The target was a YdhG-like domain-containing protein from Chitinophagaceae.

Target sequence: MKSNTKVATSIDAYLEEVPEIPRKTLQKIRRTIRAAAPNATELISYQIPTFKQEYSLIAFAAFKNHCSVFTMSDAVMATLAKDLEPYDCKGITIHFPLDKALPAPLLKKIVQLRLVEDATRALTRDSKKKKK

Starting antibody Fv, with heavy (HC) and light (LC) chains each numbered sequentially: VH: EVQLVQSGAEVKKPGSSVKVSCKASGGTLYNYIINWVRQAPGQGLEWMGGINLIIGKTNYAQKFQGRVTITADESTSTAYMELSSLRSEDTAVYFCAREFLYDWPDEYIWGQGTMVTVSS VL: QSVLTQPPSASGTPGLRVTISCSGSSSKIEFETINWYQHLPGTAPKLLIHSNNRRPSGVPDRFSGSKSGTSASLAISGLQSEDEADYYCAAVDISSNTIVFGGGTKLTVL

Co-folded model of the target and the binder:
Amino acid sequence: MKSNTKVATSIDAYLEEVPEIPRKTLQKIRRTIRAAAPNATELISYQIPTFKQEYSLIAFAAFKNHCSVFTMSDAVMATLAKDLEPYDCKGITIHFPLDKALPAPLLKKIVQLRLVEDATRALTRDSKKKKK
Amino acid sequence: EVQLVQSGAEVKKPGSSVKVSCKASGGTLYNYIINWVRQAPGQGLEWMGGINLIIGKTNYAQKFQGRVTITADESTSTAYMELSSLRSEDTAVYFCAREFLYDWPDEYIWGQGTMVTVSS
Amino acid sequence: QSVLTQPPSASGTPGLRVTISCSGSSSKIEFETINWYQHLPGTAPKLLIHSNNRRPSGVPDRFSGSKSGTSASLAISGLQSEDEADYYCAAVDISSNTIVFGGGTKLTVL
Repeated sequence: MKSNTKVATSIDAYLEEVPEIPRKTLQKIRRTIRAAAPNATELISYQIPTFKQEYSLIAFAAFKNHCSVFTMSDAVMATLAKDLEPYDCKGITIHFPLDKALPAPLLKKIVQLRLVEDATRALTRDSKKKKK
Repeated sequence: EVQLVQSGAEVKKPGSSVKVSCKASGGTLYNYIINWVRQAPGQGLEWMGGINLIIGKTNYAQKFQGRVTITADESTSTAYMELSSLRSEDTAVYFCAREFLYDWPDEYIWGQGTMVTVSS
Repeated sequence: QSVLTQPPSASGTPGLRVTISCSGSSSKIEFETINWYQHLPGTAPKLLIHSNNRRPSGVPDRFSGSKSGTSASLAISGLQSEDEADYYCAAVDISSNTIVFGGGTKLTVL
């Protein structure tokens, strides 16, 4: 196992290190997320590509034998359970093939639900402090 | 309701090793980050390292590089921190903390702490 | 990673506002986020502020955090006797998620 002290600091830098096939797949994922969440910022968080608006919305990564999207929401996974039946899902994570992106309509649904949750959490955080 | 339950207090001799466990009760470690933080008597908090279970990689503070090993067994939802070549200055309370890959701080939880005493 | 400097102690009057500073030793802190932890003797630390200014559920809104340049600050308004504790800032390198704690500040409520 090679000692690796290099950590990507941007999604572009991360993708430069991904093999060509999953890199193209993840570029499709990135474009779809960017289109669905045009006000979100891109970053590397916990060593993986992440989109953030008020809070982190969604993340994705390539692994040896698959790619993953991290929805960051059990509620989203439950809401879309039927749509997600073809995929190997664990917790808030959706696995998909190195060479076949999640369908854009499905990924857009995920992002849209996450944007609602993100906005709702931001609003409820400002709720009045309950008196004793 | 997820709790991190750590193994019990230990008394160790200098030169030996200690392995502290941290079990997620009522929850999981899958796709979480587990950090290890210690506090020696009269001292501040000190990050020792962590394991990123999203990508299966560890990071260690430079001070502990070579002496600390952090592992996890996802099937039992348990993380471990092993510190070798113990010295008296390693006497401390050792904490694990679980955080999620996103910045929703409600998922950030701590274990109760494990006292490790190193004495001759 | 930055070296983080906090005052070793601070004090405040009940009902008033106190601020605890956290200063980085280098411009690297510009590329890091700051967490704040409250530590009561005999307990586990408690996360007060995540990512510079985010409060977890259950943390009163009288706690607030900010970051500007190489400095960060924790403010406590409406100070209460129960706020007497040790407070730590920590710098987190966002991309690698490595962590450095400040030396801590012992807050006394007078």

All structures and effects described here were predicted by a structural model and remain unverified by experiment.

The first mutant combined HC Y102D, HC W104Y and LC I94L, whose original side chains lay against target M72, R121 and S45, respectively. Predicted binding after these mutations was much stronger, and the mutant became the incumbent. HC D102 kept M72 and formed a salt bridge with target R121, while HC Y104 touched both R121 and target Y55. LC L94 made backbone hydrogen bonds with target Y46 and Q47, and HC N52 and N59 also bonded to Q47. Charge pairing and hydrogen bonding probably helped, but no mutation could be credited alone.

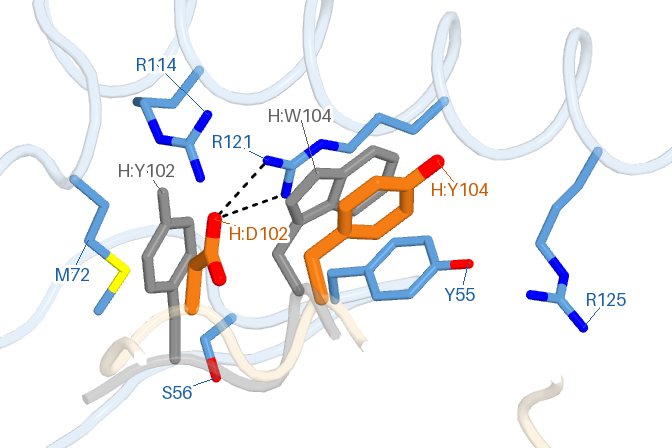
HC Y102D and W104Y near target Y55, M72 and R121, with old side chains gray, new ones orange and target residues blue. Each close-up shows one of several predicted models, with close polar atoms joined by dashes; the discussion ignores those that don't recur across predictions.

LC S96A removed the hydroxyl from a serine resting on target V7. The mutation made predicted binding weaker. Alanine only grazed target V7 and Q47, and HC N52 and N59 lost their hydrogen bonds to Q47, suggesting that serine helped organize this polar patch.

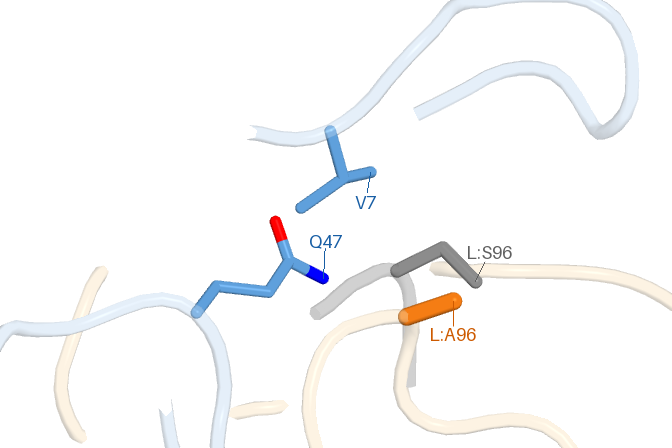
LC S96A beside target V7 and Q47.

The next mutant carried HC N31Y, L101T and D103L. HC N31 had touched target I92 and bonded to T93, HC L101 had contacted target Y46 and M72, and HC D103 had paired with target Y46 and K52. Modelled binding showed a large loss relative to the incumbent. The antibody could not be placed reliably on the target, so neither new contacts nor individual blame could be assigned.

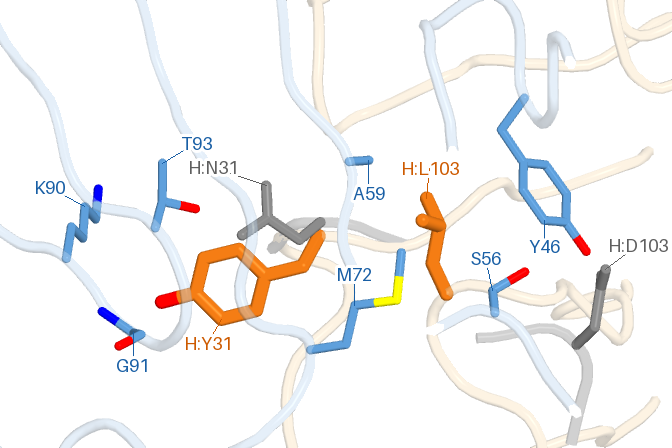
HC D103L and N31Y, laid onto the earlier design's pose, near target Y46, M72 and T93.

HC N31D alone put a charge on the residue that met target I92 and hydrogen-bonded to T93. Computed binding afterward was much weaker. Aspartate stayed against I92 but lost the T93 bond. Unlike asparagine, its side chain cannot donate a hydrogen bond, and its charge may have been costly beside a hydrophobic residue.

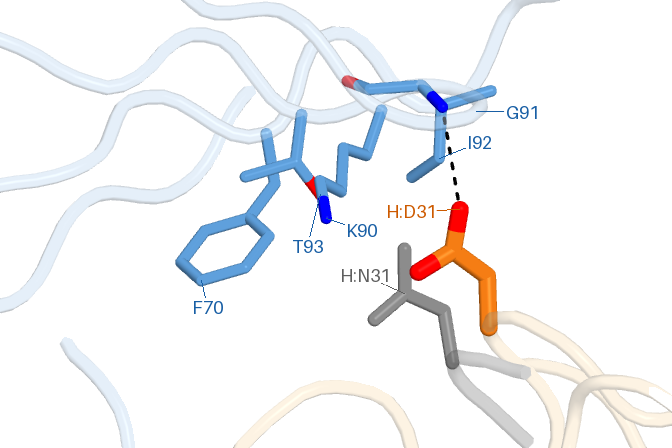
HC N31D with target K90, I92 and T93.

LC S96L enlarged the side chain next to target V7. This made predicted binding much weaker. Leucine still reached V7, but the bonds from HC N52 and N59 to target Q47 disappeared, as they had with alanine. The position seemed to need a small polar residue more than extra hydrophobic surface.

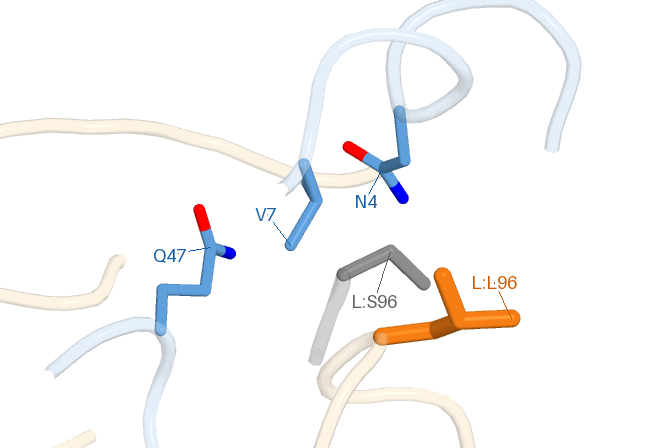
LC S96L among target N4, V7 and Q47.

HC D103Y replaced the aspartate that hydrogen-bonded to target Y46 and formed a salt bridge with target K52. The binding prediction came out far below the incumbent's. Tyrosine lost both interactions, offering only a backbone hydrogen bond to target R121, and HC Y104 left target Y55. Lost charge pairing and a disturbed loop were plausible causes.

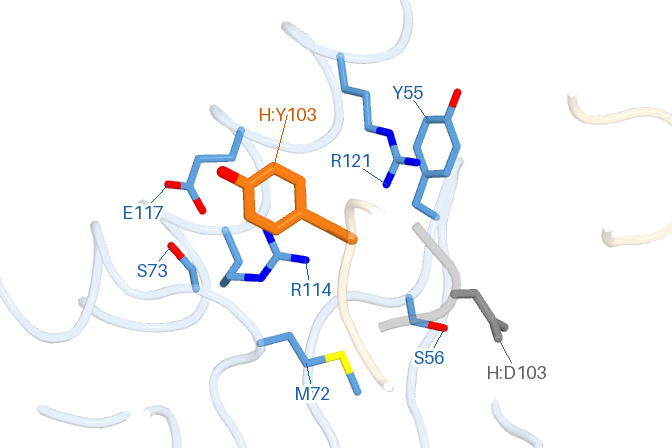
HC D103Y, with the old binder laid onto the new pose, near target Y55, S56 and R121.

HC Y104G, LC R54A and LC S57V came together. HC Y104 had leaned on target Y55 and R121, LC R54 had bonded to the backbone of target E54 near the like-charged K52, and LC S57 had brushed target K128. Binding after these mutations was predicted to be weaker. Glycine scarcely reached Y55 and R121, and neither new LC residue held a lasting contact. Losing the ring and the hydrogen bond may have outweighed any relief from repulsion, though the effects were not separable.

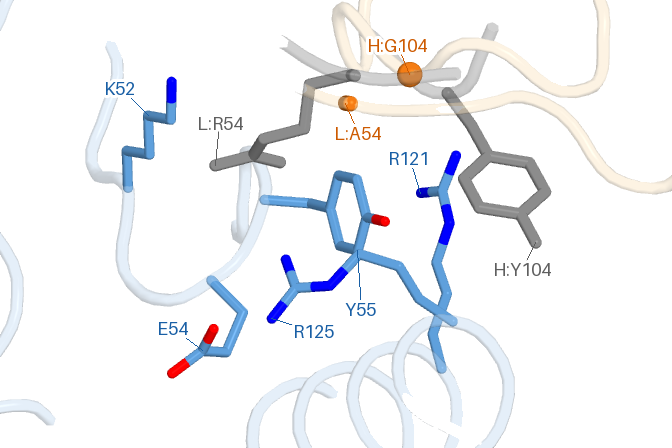
LC R54A and HC Y104G with target K52, E54, Y55 and R121.

LC N97R lengthened and charged a residue lying against target Q47. It made modelled binding much weaker. Arginine instead contacted and hydrogen-bonded to target Y46, while HC D103 lost its bond to Y46 and HC N59 its bond to Q47. The long side chain probably disrupted an already occupied site.

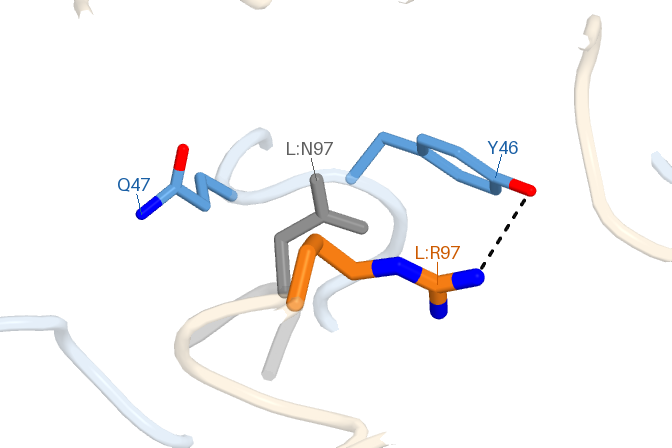
LC N97R beside target Y46 and Q47.

HC K57E reversed the charge of a lysine that only skimmed target Q47. When binding was computed, the result was a large loss against the incumbent. Glutamate gained a hydrogen bond to Q47, but elsewhere HC D102 left target M72 and HC D103 lost its bond to target Y46. The local contacts did not explain the drop.

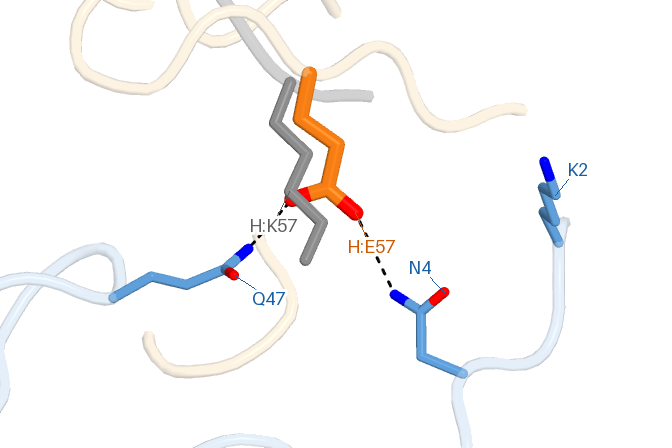
HC K57E near target K2, N4 and Q47.

HC Y30W enlarged the aromatic ring resting on target K90. Predicted binding after the mutation was weaker. Tryptophan kept K90 but found no new partner, and more distant contacts shifted, including the loss of LC S95 against target T9. No clear local cause emerged.

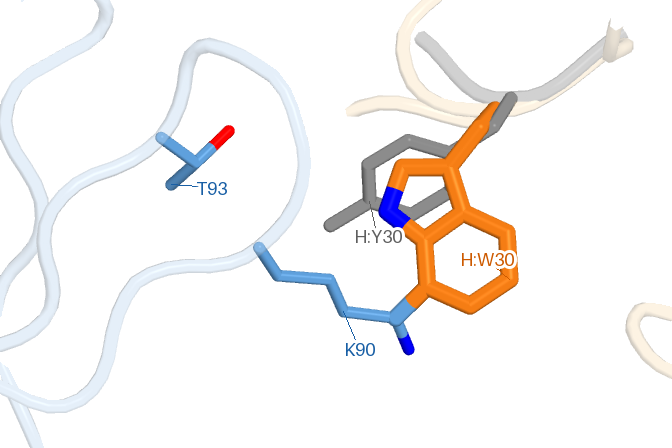
HC Y30W with target K90 and T93.

LC R55E replaced an arginine whose backbone bonded to target R125 and whose charge sat close to that same residue. The mutation made little difference to predicted binding, and the incumbent stayed. Glutamate merely brushed target K128. Relief from repulsion may have been offset by the lost hydrogen bond.

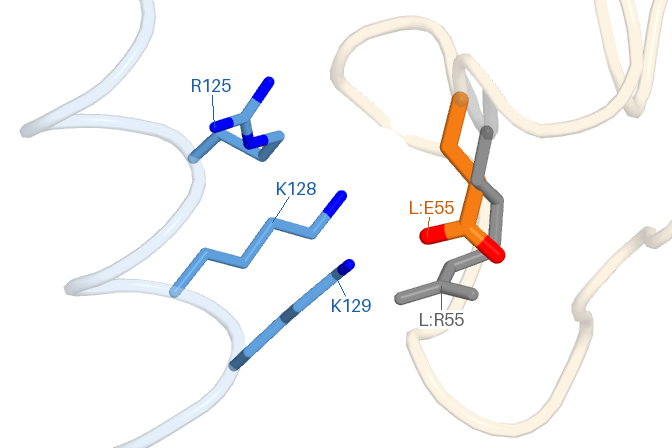
LC R55E near target R125, K128 and K129.

HC D103L, now on its own, removed the carboxylate that engaged target Y46 and K52. The computed result for binding was a large loss relative to the incumbent. Like tyrosine, leucine made only a backbone bond to target R121, and HC Y104 again left target Y55. HC D102 also lost its salt bridge to R121. Both uncharged replacements pointed to aspartate as an anchor for this loop.

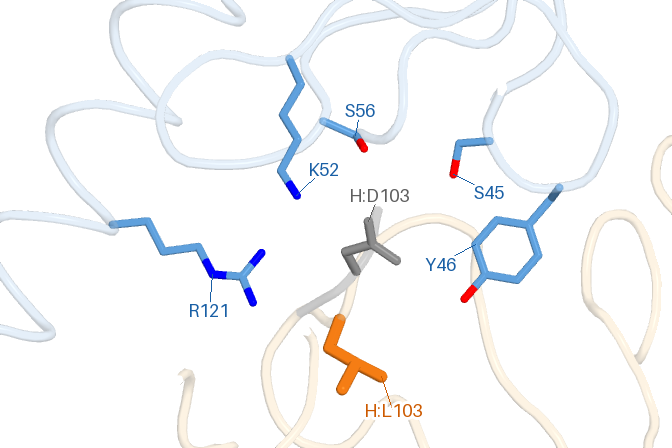
HC D103L among target Y46, K52, S56 and R121.

HC I54L moved the branch point of a side chain set against target F70. Binding afterward was predicted to be stronger, and this mutant became the incumbent. Leucine kept F70 and also lay against target I48, while HC F100 reached target I92 and LC L94 gave up its packing against target Y46. With size and polarity essentially unchanged, better shape fit was the likely reason.

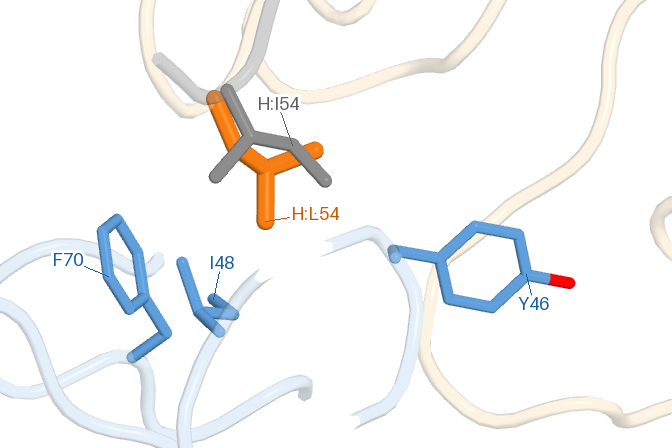
HC I54L with target Y46, I48 and F70.

HC N31S, I33K and D102N followed as a group. HC N31 had engaged target I92 and T93, HC I33 had touched target Y46, and HC D102 had met target S56, M72 and R121. The mutations left modelled binding about the same and were not kept. Serine retained I92 without the T93 bond, lysine lay along Y46, and asparagine kept only M72. HC D106 took over the salt bridge to R121, which may have compensated, although individual effects remained unresolved.

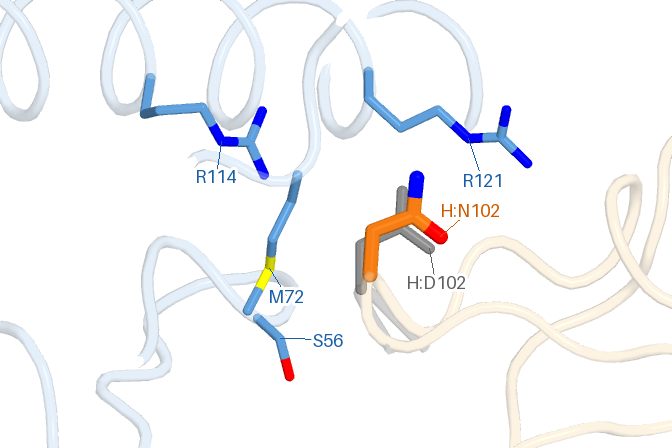
HC D102N near target S56, M72 and R121.

HC L101P placed a proline in CDR-H3, where leucine had touched target Y46, F70 and M72. The binding prediction showed a gain over the incumbent, and the mutation was carried forward. Proline kept only Y46. HC N31 added a hydrogen bond to the backbone of target I92, while HC D103 lost one to target S56. The contacts hardly accounted for the gain, but proline's restricted backbone may have favored the loop's bound shape.

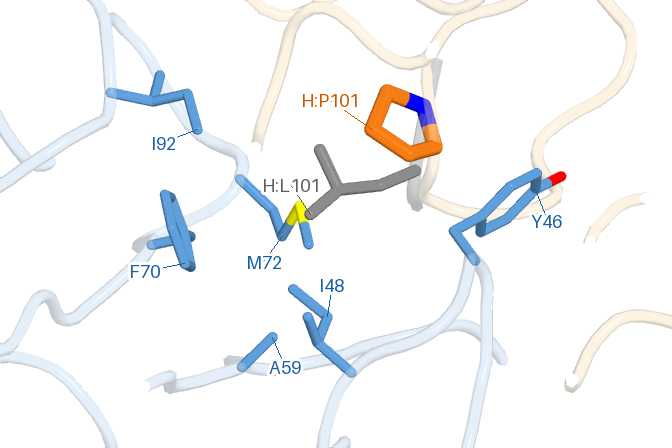
HC L101P among target Y46, F70, M72 and I92.

HC D106E lengthened an acidic residue with no persistent target contact in the incumbent. Predicted binding after the mutation was about the same, so aspartate stayed. Glutamate also found no stable partner, consistent with a peripheral position, and the loss of the bond from HC N52 to target Q47 had no evident cost.

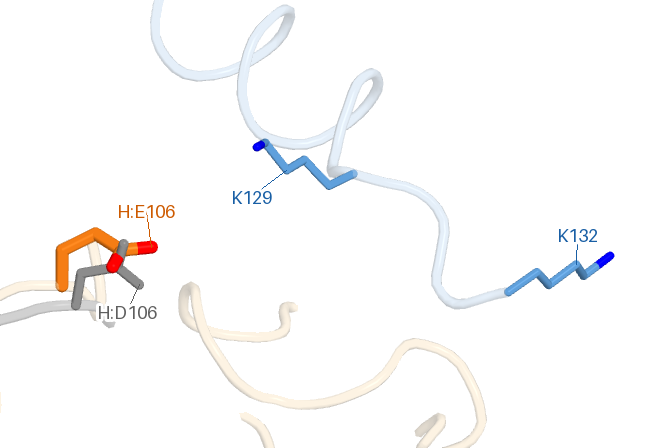
HC D106E with target K129 and K132.

HC L54P put a proline in CDR-H2, where leucine had nestled against target I48 and F70. It made computed binding much weaker. Proline kept F70 but not I48, and although HC I55 also reached F70, hydrogen bonds from HC N31 to target T93 and from HC N52 to target Q47 disappeared. The ring probably filled the patch less well than leucine or isoleucine and may have distorted the loop.

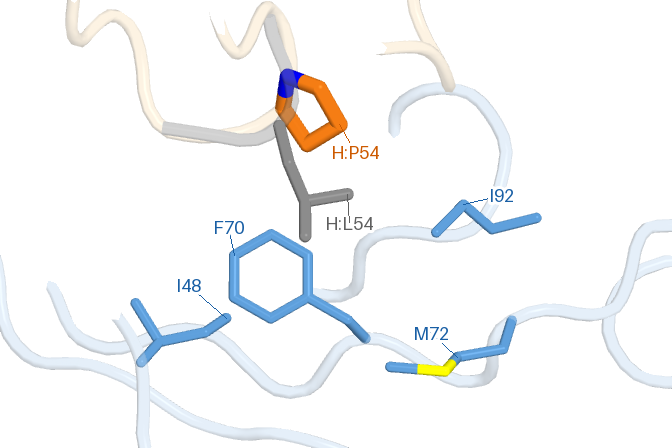
HC L54P beside target I48 and F70.

The best design overall carried HC I54L, L101P, Y102D and W104Y with LC I94L. It was predicted to bind much more strongly than the starting antibody, with a confidently modelled interface.

Final sequence: VH: EVQLVQSGAEVKKPGSSVKVSCKASGGTLYNYIINWVRQAPGQGLEWMGGINLLIGKTNYAQKFQGRVTITADESTSTAYMELSSLRSEDTAVYFCAREFPDDYPDEYIWGQGTMVTVSS VL: QSVLTQPPSASGTPGLRVTISCSGSSSKIEFETINWYQHLPGTAPKLLIHSNNRRPSGVPDRFSGSKSGTSASLAISGLQSEDEADYYCAAVDLSSNTIVFGGGTKLTVL

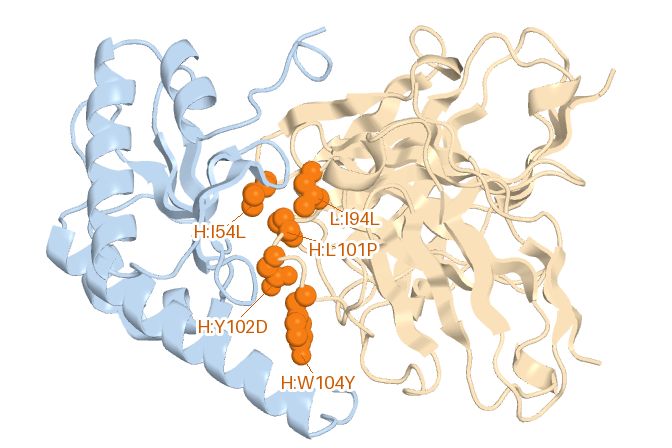
The whole final complex, with the target pale blue, the binder pale orange and side chains that differ from the start as orange spheres.

The predictions favored a binder that surrounded target Y46 and Q47, with packing from HC I33, HC P101 and LC N97 and hydrogen bonds from HC N52, N59, E99 and D103 and the LC L94 backbone. The hydrophobic surface of target I48, F63, F70, M72 and I92 suited leucine at HC 54, alongside HC I55 and F100. Aspartates at HC 102 and 103 matched target R121 and K52, with the evidence strongest for HC 103. Tyrosines at HC 30 and 104 covered target K90 and Y55, while small, neutral polar residues suited HC 31 near target T93 and LC 96 near target V7.

The predictions disfavored bulky uncharged residues at HC 103, acids at HC 31 or 57, nonpolar residues at LC 96, arginine at LC 97, tryptophan at HC 30, and the combination that trimmed HC Y104 and LC R54. Proline depended on its place, being favored at HC 101 and strongly disfavored at HC 54.